# Designing a minibinder against a Deinococcus DUF3809 domain-containing protein

Target sequence: MILESAQTFTLKHPRGFDEALRFVRSPEVSLARVRFLSDLTNRDGQVGGRLTVKTPGLGDIHLPFASRLQPEQDGASLQALTLPDRNWVAVDGRASVTPTADMTFRFHFTAHVTLPDVPGWGSAAFEKMVSAAAQRTLTRVADALPRDLEAALPTPE

Starting binder: QSPEFKEMFLSFVRQALRYIKDPKLRERLFQKVEKAVENASEEEFDLLILFVITVAIEHLQRNSQ

Computed backbone of the complex, before any changes:
């Protein structure tokens, strides 16, 4: 099954245009405070990590992702790479920066969830239960992005 | 979230646990999930559903060989 969520928002960088441009082109900095991301890496523009959600008392849920970072005029983009995993997330994004250091982010998350072959788990009722839970969780994750990216900004002077 | 919905989820958990051959471990794991479901908020219940699926995939892949 495939679940999608998108978030568009604007933040102002407190240190001006050049710092804003560096920020959007450096996901190891700009995404460092995103609470649902773990093991974030950037290796020559290959951005990778895991979407991680904690469960009380049972452990963590991990969905791997990988994206290609490309610098663009006055911005950057992330282009999702397909992963072989049964459960993974595609992370696509774009950020643009104005001369006044307004940064507009657009993120698109696509969760790929494959149910295991368990007797009875092919029922419409169970698939609907899983799909709804996954969609609500993906939406909660995406809704946290503006706050979590803002937390990675330097303090104003 | 309704008692009927939680009971339906637990029935699916029971079906997945049949791949665990040790009946004492099977019962301990079911009771752990049942207790977590009983105390879960709506958001936490969503996470329990997703957690069981991810764990079931891992266990079936490791134990199918």
């Amino acid at each position: 099954m495939i679940l999608e969520s998108a978030q568009t928002f604007t933040l102002k960088h407190p240190r001006g245009f050049d710092e804003a441009l560096r920020f959007v082109r450096s996901p190891e900095v700009s995404l460092a405070r995103v609470r649902f991301l773990s093991d974030l890496t950037n290796r020559d523009g290959q951005v990778g990590g895991r979407l991680t959600v904690k469960t009380p008392g049972l452990g963590d849920i991990h969905l791997p992702f990988a994206s290609r970072l490309q610098p663009e005029q006055d911005g950057a983009s992330l282009q999702a790479l397909t992963l072989p995993d049964r459960n993974w997330v595609a992370v696509d994004g774009r950020a643009s920066v104005t001369p006044t250091a307004d940064m507009t982010f657009r993120f698109h998350f696509t969760a790929h969830v494959t149910l295991p072959d368990v007797p009875g788990w092919g029922s419409a009722a169970f698939e609907k239960m899983v799909s709804a839970a996954a969609q609500r969780t993906l939406t909660r994750v995406a809704d946290a992005l503006p706050r979590d990216l803002e937390a990675a900004l330097p303090t104003p002077e | 979230q309704s008692p009927e919905f939680k009971e339906m989820f637990l029935s699916f958990v029971r079906q997945a646990l049949r791949y665990i051959k040790d009946p004492k471990l099977r019962e301990r794991l079911f009771q752990k999930v049942e207790k977590a479901v009983e105390n879960a908020s709506e958001e936490e219940f969503d996470l329990l559903i997703l957690f069981v699926i991810t764990v079931a995939i891992e266990h079936l892949q490791r134990n199918s060989q």

All structures and binding outcomes here are computed predictions, not measurements.

## 1. Mutant E44→P/I49→Q

Problem: Is the E44→P/I49→Q mutant predicted to hold onto the target as well as the starting binder?

Solution: No, far less well, and no reliable bound structure emerges. In the binder's third helix, E44 originally touches target P56, while I49 rests against target M129, V130 and A133. Proline may disturb the helix, and glutamine likely suits that hydrophobic patch poorly.

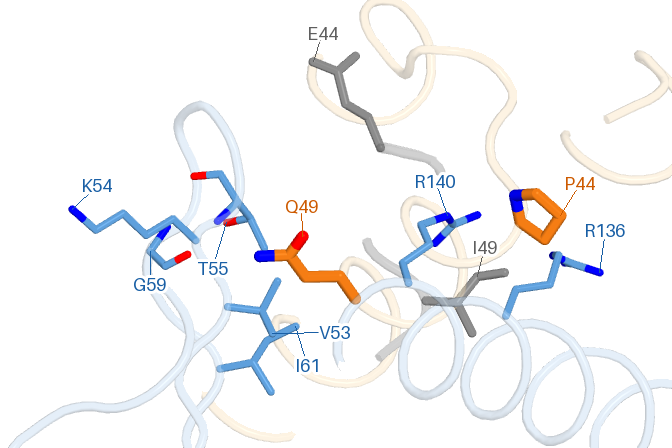
E44→P/I49→Q laid onto the earlier pose near target V53, T55 and R140, with old side chains gray, new ones orange and target residues blue. Only one of the repeated predictions is pictured each time, with dashes for its possible hydrogen bonds; some don't hold up in repeat predictions, and the text doesn't count them.

## 2. Mutant D46→S

Problem: What is the expected binding outcome of D46→S?

Solution: Probably much diminished binding. D46, in helix 3, forms salt bridges with target R136 and R140. Serine keeps a hydrogen bond to R136, and binder E42 pairs with that arginine, but neither seems to replace a negative charge serving both.

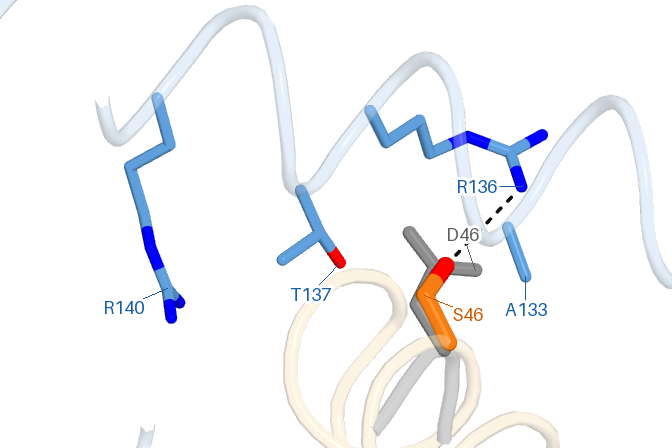
D46→S near target R136 and R140.

## 3. Mutant L47→I

Problem: Would L47→I be preferred over the current lead for engaging the target?

Solution: No; they are predicted to bind about equally. This helix 3 position keeps target V53 and trades target T137 for T55, suggesting room for either hydrophobic shape.

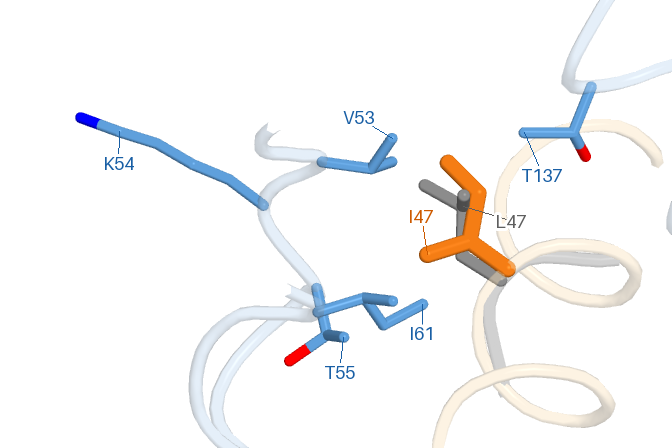
L47→I near target V53, T55 and T137.

## 4. Mutant F12→P/E43→Q/I57→L

Problem: After F12→P/E43→Q/I57→L, how well does the binder bind?

Solution: Probably far less well. Helix 1 loses the F12 ring that lies against target G120, W121 and F126, and binder F5 and M8 leave target M129. Q43 still reaches target R140, and L57 target P116. Proline distorting helix 1 is a plausible cause, though untested alone.

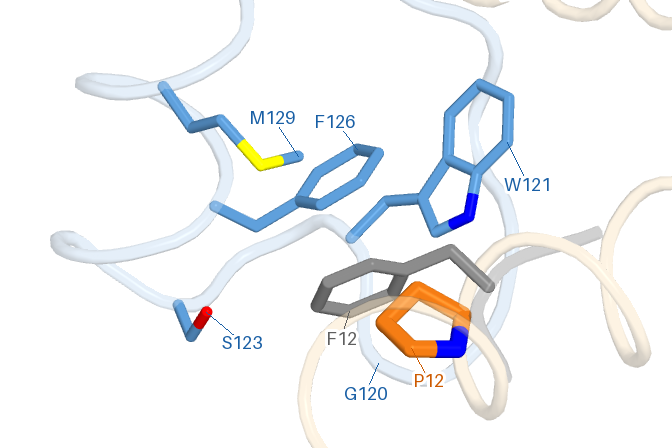
F12→P near target W121 and F126.

## 5. Mutant F12→Q/D46→E/V52→D

Problem: What consequence does F12→Q/D46→E/V52→D have for binding?

Solution: Predicted binding becomes much weaker, and the binder cannot be placed with confidence. F12 and V52 both touch target W121, so polar replacements probably spoil a hydrophobic cluster. E46 preserves the charge, but its own effect is unknown.

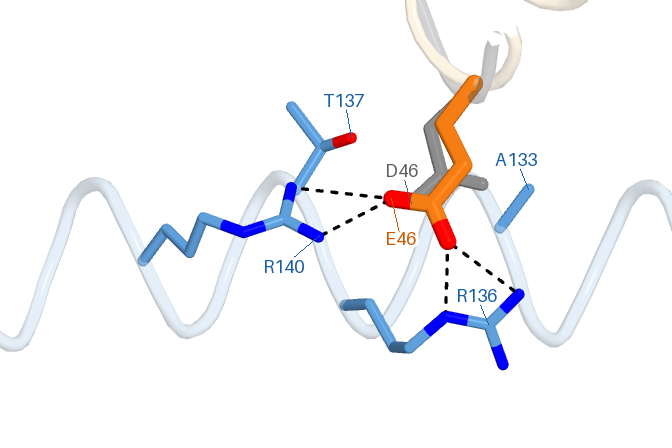
D46→E near target R136 and R140.

## 6. Mutant I49→L/L60→F

Problem: Does the I49→L/L60→F mutant hold on as well as before?

Solution: No, it is predicted to hold on less well. L49 trades target A133 for F126, and F60, further along helix 3, newly reaches target P116 and V118. Binder F9, L47 and L50 each lose a contact, so the new shapes may unsettle the existing fit.

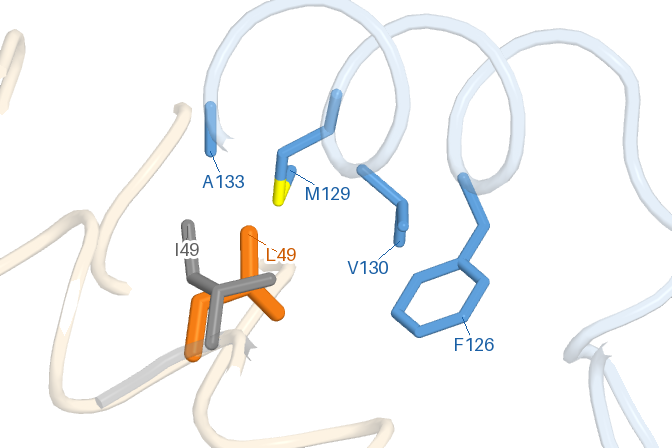
I49→L near target F126, M129 and V130.

## 7. Mutant F12→P/D46→L/L47→G

Problem: What binding outcome is expected from F12→P/D46→L/L47→G?

Solution: Probably greatly diminished binding. The binder shifts on the target. L46 gives up both salt bridges and settles against target L3, V53, A134 and T137; G47 only grazes V53; and P12 loses side-chain contact with target W121. Any of these losses could contribute.

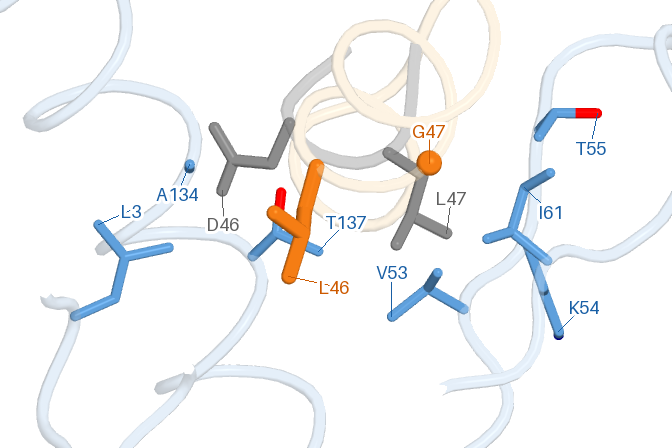
D46→L/L47→G near target V53, A134 and T137, with the old binder laid onto the new pose.

## 8. Mutant Q61→A

Problem: Would Q61→A be preferred over the current lead?

Solution: No; neither is expected to bind better. Late in helix 3, neither residue touches the target consistently, so there is apparently little to lose here.

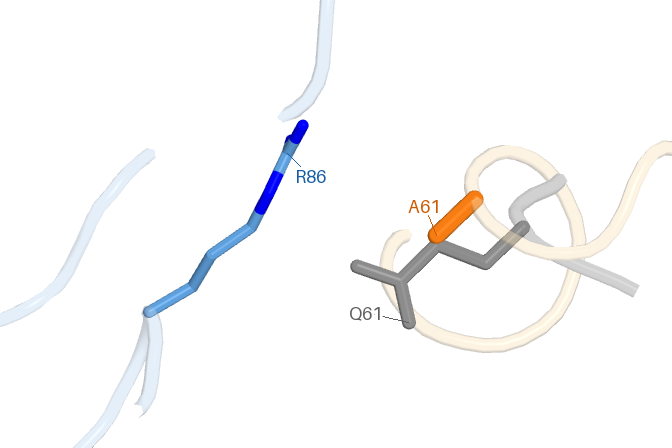
Q61→A near target R86.

## 9. Mutant Y19→F/L47→F/L50→E

Problem: How well does the binder bind after Y19→F/L47→F/L50→E?

Solution: Probably far worse, with no dependable docking position. L50 ordinarily sits against target A133, A134 and T137, where burying a charge is likely costly. F47 might also crowd target V53, while F19 removes a hydroxyl beside target V118 and P119.

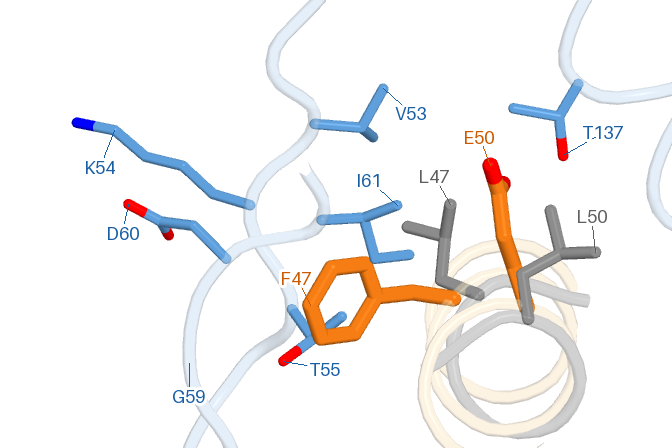
L47→F/L50→E laid onto the earlier pose near target V53, I61 and T137.

## 10. Mutant K32→Q/E44→R/F51→P

Problem: What does K32→Q/E44→R/F51→P do to binding?

Solution: Predicted binding weakens sharply, leaving no credible complex. K32 and E44 normally touch target L58 and P56 respectively, while F51 spans target T55 and L58 through I61. Proline is the likeliest culprit, as it removes that ring and may kink helix 3.

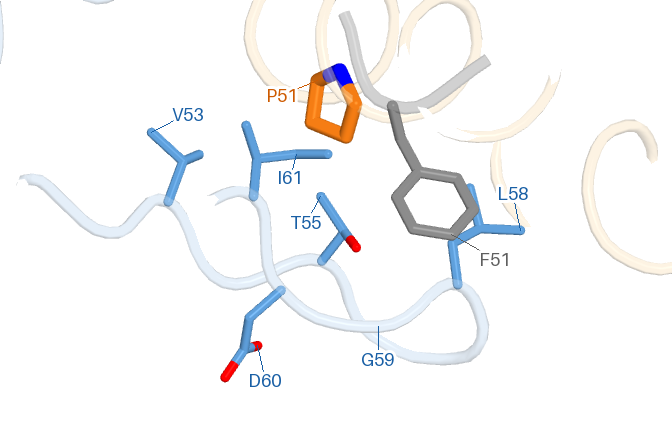
F51→P near target T55, L58 and I61.

## 11. Mutant I57→S

Problem: Does the I57→S mutant hold onto the target as well as before?

Solution: Yes, and it is predicted to hold on even better, becoming the current lead. In helix 3, I57 leans on target P116. Serine lightly brushes target R86, N87, T114 and P116, while binder L60 moves against P116. A small polar group may suit this largely polar neighborhood better.

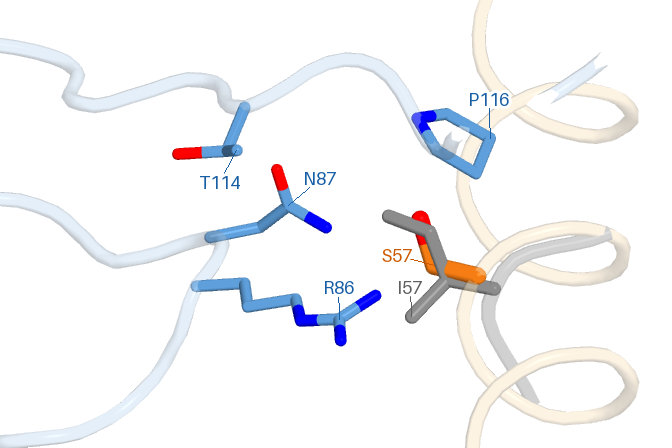
I57→S near target R86, N87, T114 and P116.

## 12. Mutant K32→R/F51→H/I53→V

Problem: What is the expected outcome of K32→R/F51→H/I53→V?

Solution: Probably unchanged binding. H51 keeps most of the phenylalanine's contacts and hydrogen-bonds to target T55 and the L58 backbone. R32, in helix 2, bonds to the target G57 backbone, and V53 retains the isoleucine's hydrophobic partners. Losses, including binder E43's salt bridge to target R140, may offset the gains.

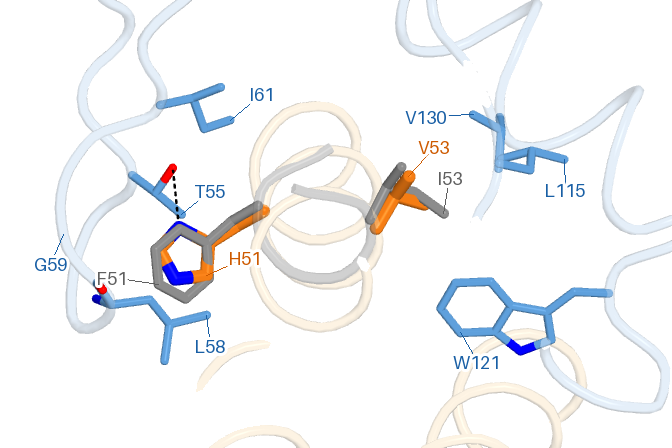
F51→H/I53→V near target T55, L58, W121 and V130.

## 13. Mutant F9→L/D46→Y/F51→N

Problem: Would F9→L/D46→Y/F51→N be preferred over the current lead?

Solution: No, the lead is predicted to bind far better. Y46 touches target R136 but cannot form salt bridges, and L9 scarcely reaches target M129. N51 hydrogen-bonds to target T55 but lacks a ring. The lost charge probably contributes, given the D46→S result.

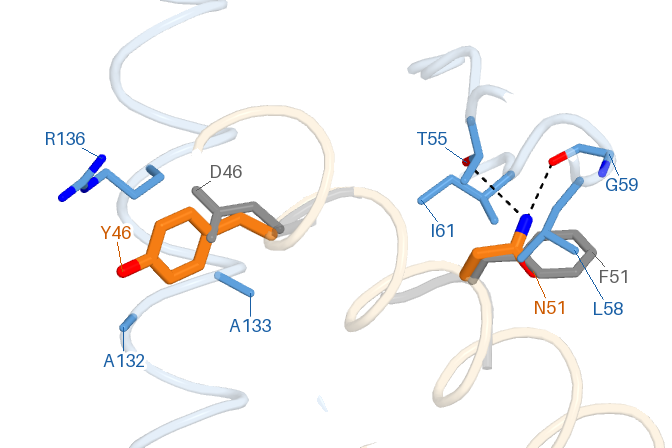
D46→Y/F51→N near target T55, I61 and R136.

## 14. Mutant D46→V

Problem: After D46→V, how well does the binder bind?

Solution: Probably much less well. Valine keeps target A133 but loses the salt bridges to R136 and R140, and binder F9, F12 and Y19 also lose contacts. With serine and valine each costly alone, aspartate's charge appears to be what matters.

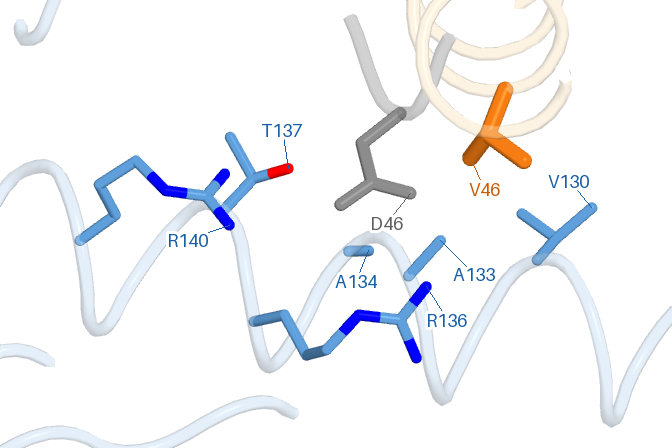
D46→V near target A133, R136 and R140.

## 15. Mutant M8→Y/A16→L/T54→I

Problem: What consequence does M8→Y/A16→L/T54→I have for binding?

Solution: Predicted binding becomes stronger, and this mutant becomes the current lead. In helix 1, M8 touches only target M129, whereas tyrosine adds W121, F126 and a hydrogen bond to S123. L16 leaves target W121 and skims V118, while I54 sits more firmly against target N87. Broader coverage may explain the gain, though no substitution is isolated.

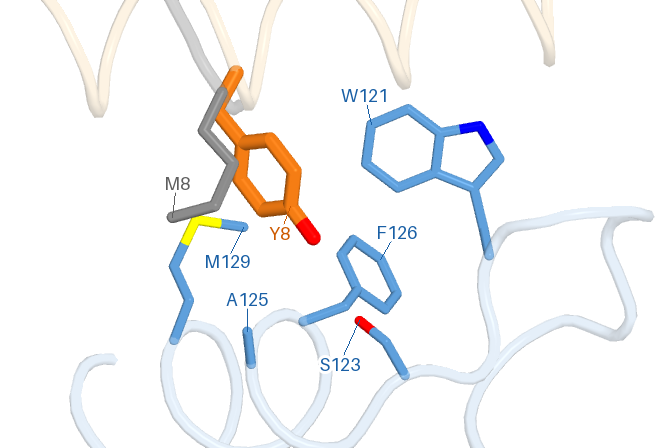
M8→Y near target W121, S123, F126 and M129.

## 16. Mutant F5→D/L50→V

Problem: Does the F5→D/L50→V mutant hold on as well as before?

Solution: Yes, it is expected to hold on better, and both substitutions carry forward. F5 has no steady target contact in the lead, and aspartate only brushes target M129. V50 keeps target A134 and trades A133 and T137 for I61. Binder F12 regains its backbone hydrogen bond to target W121. The smaller valine may let the binder settle better, but either substitution could be responsible.

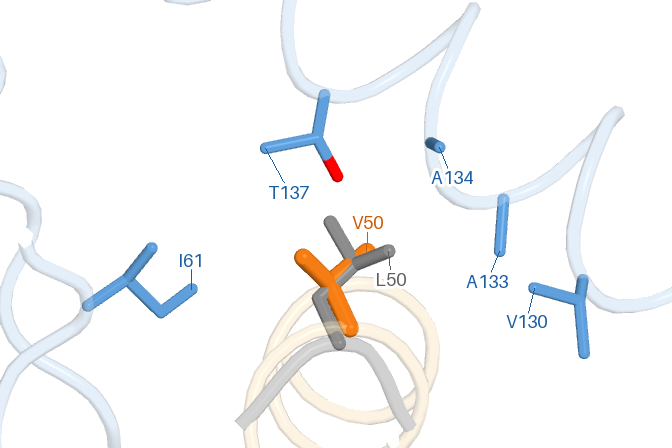
L50→V near target I61 and A134.

## 17. Mutant Q15→P/F51→H

Problem: What binding outcome is expected from Q15→P/F51→H?

Solution: Probably unchanged binding, so the lead stays. Position 15 only skims the target's V118–P119 loop, before and after. H51 again keeps most of the ring contacts and hydrogen-bonds to target T55, suggesting that histidine can stand in for phenylalanine.

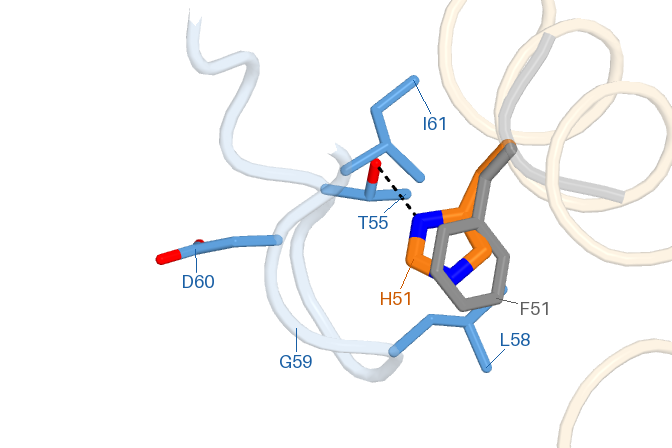
F51→H near target T55, L58 and I61.

## 18. Mutant Q15→P/F51→H/A56→G

Problem: Would Q15→P/F51→H/A56→G be preferred over the current lead?

Solution: No, the lead is predicted to bind better. Only A56→G distinguishes this from the previous mutant, which points to glycine. Alanine's methyl group meets target P116 and W121, whereas glycine hardly reaches P116 and may also loosen helix 3.

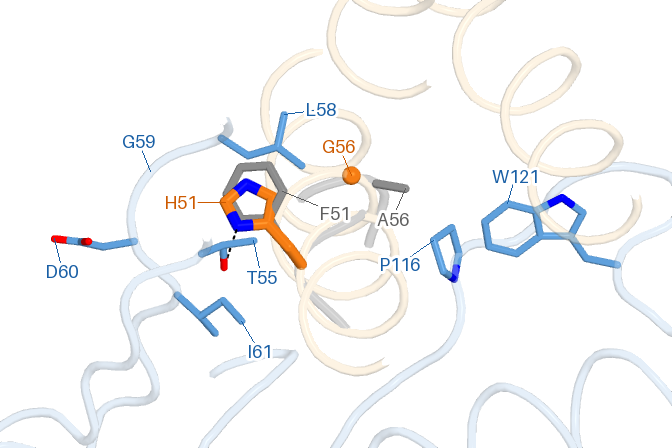
F51→H/A56→G near target T55, P116 and W121.

## 19. Mutant Q15→L/L16→N/E44→S

Problem: After Q15→L/L16→N/E44→S, how well does the binder bind?

Solution: Probably less well. L15 makes firmer contact with target V118 and W121, and S44 keeps target P56. However, N16 leaves W121, as does binder I53, and F12 loses its backbone hydrogen bond there. A polar residue at 16 may disturb this hydrophobic cluster.

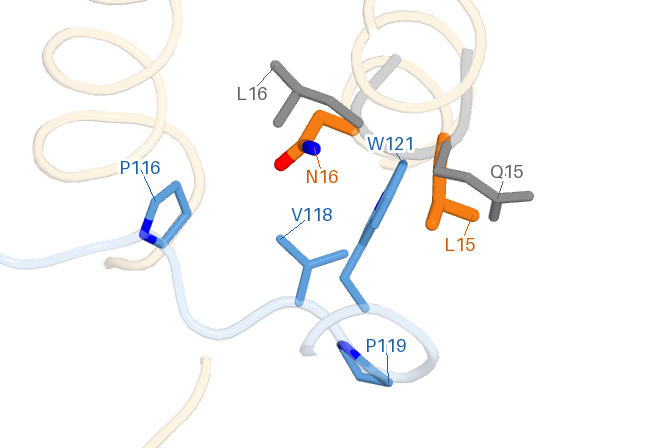
Q15→L/L16→N near target V118 and W121.

## What this target wants

The best design carries F5→D/M8→Y/A16→L/L50→V/T54→I/I57→S. It is predicted to bind far better than the start, with a confidently modelled interface.

Final binder: QSPEDKEYFLSFVRQLLRYIKDPKLRERLFQKVEKAVENASEEEFDLLIVFVIIVASEHLQRNSQ

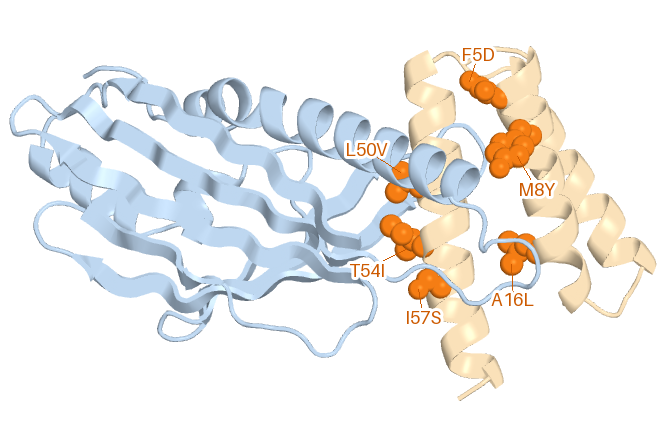
The final complex, with the target pale blue, the binder pale orange and side chains that differ from the start as orange spheres.

The predictions favor a hydrophobic center with polar edges. On binder helix 1, aromatic Y8, F9 and F12, together with L16, cover target W121, F126 and M129. On helix 3, nonpolar I49, V50, I53 and A56 meet target V130, A134, I61 and W121. Position 51 appears to suit a ring, phenylalanine or histidine, against target T55 through I61.

At one edge, the predictions strongly favor aspartate at binder position 46, paired with target R136 and R140. At the other, they favor small, polar S57, which in the final model hydrogen-bonds to target R86, N87 and the T114 backbone.

They argue against uncharged residues at 46 and glycine at 56. Less certainly, since these appear only in combinations, they also disfavor polar or charged residues at 12, 16, 49, 50 and 52, and proline at 12, 44 or 51.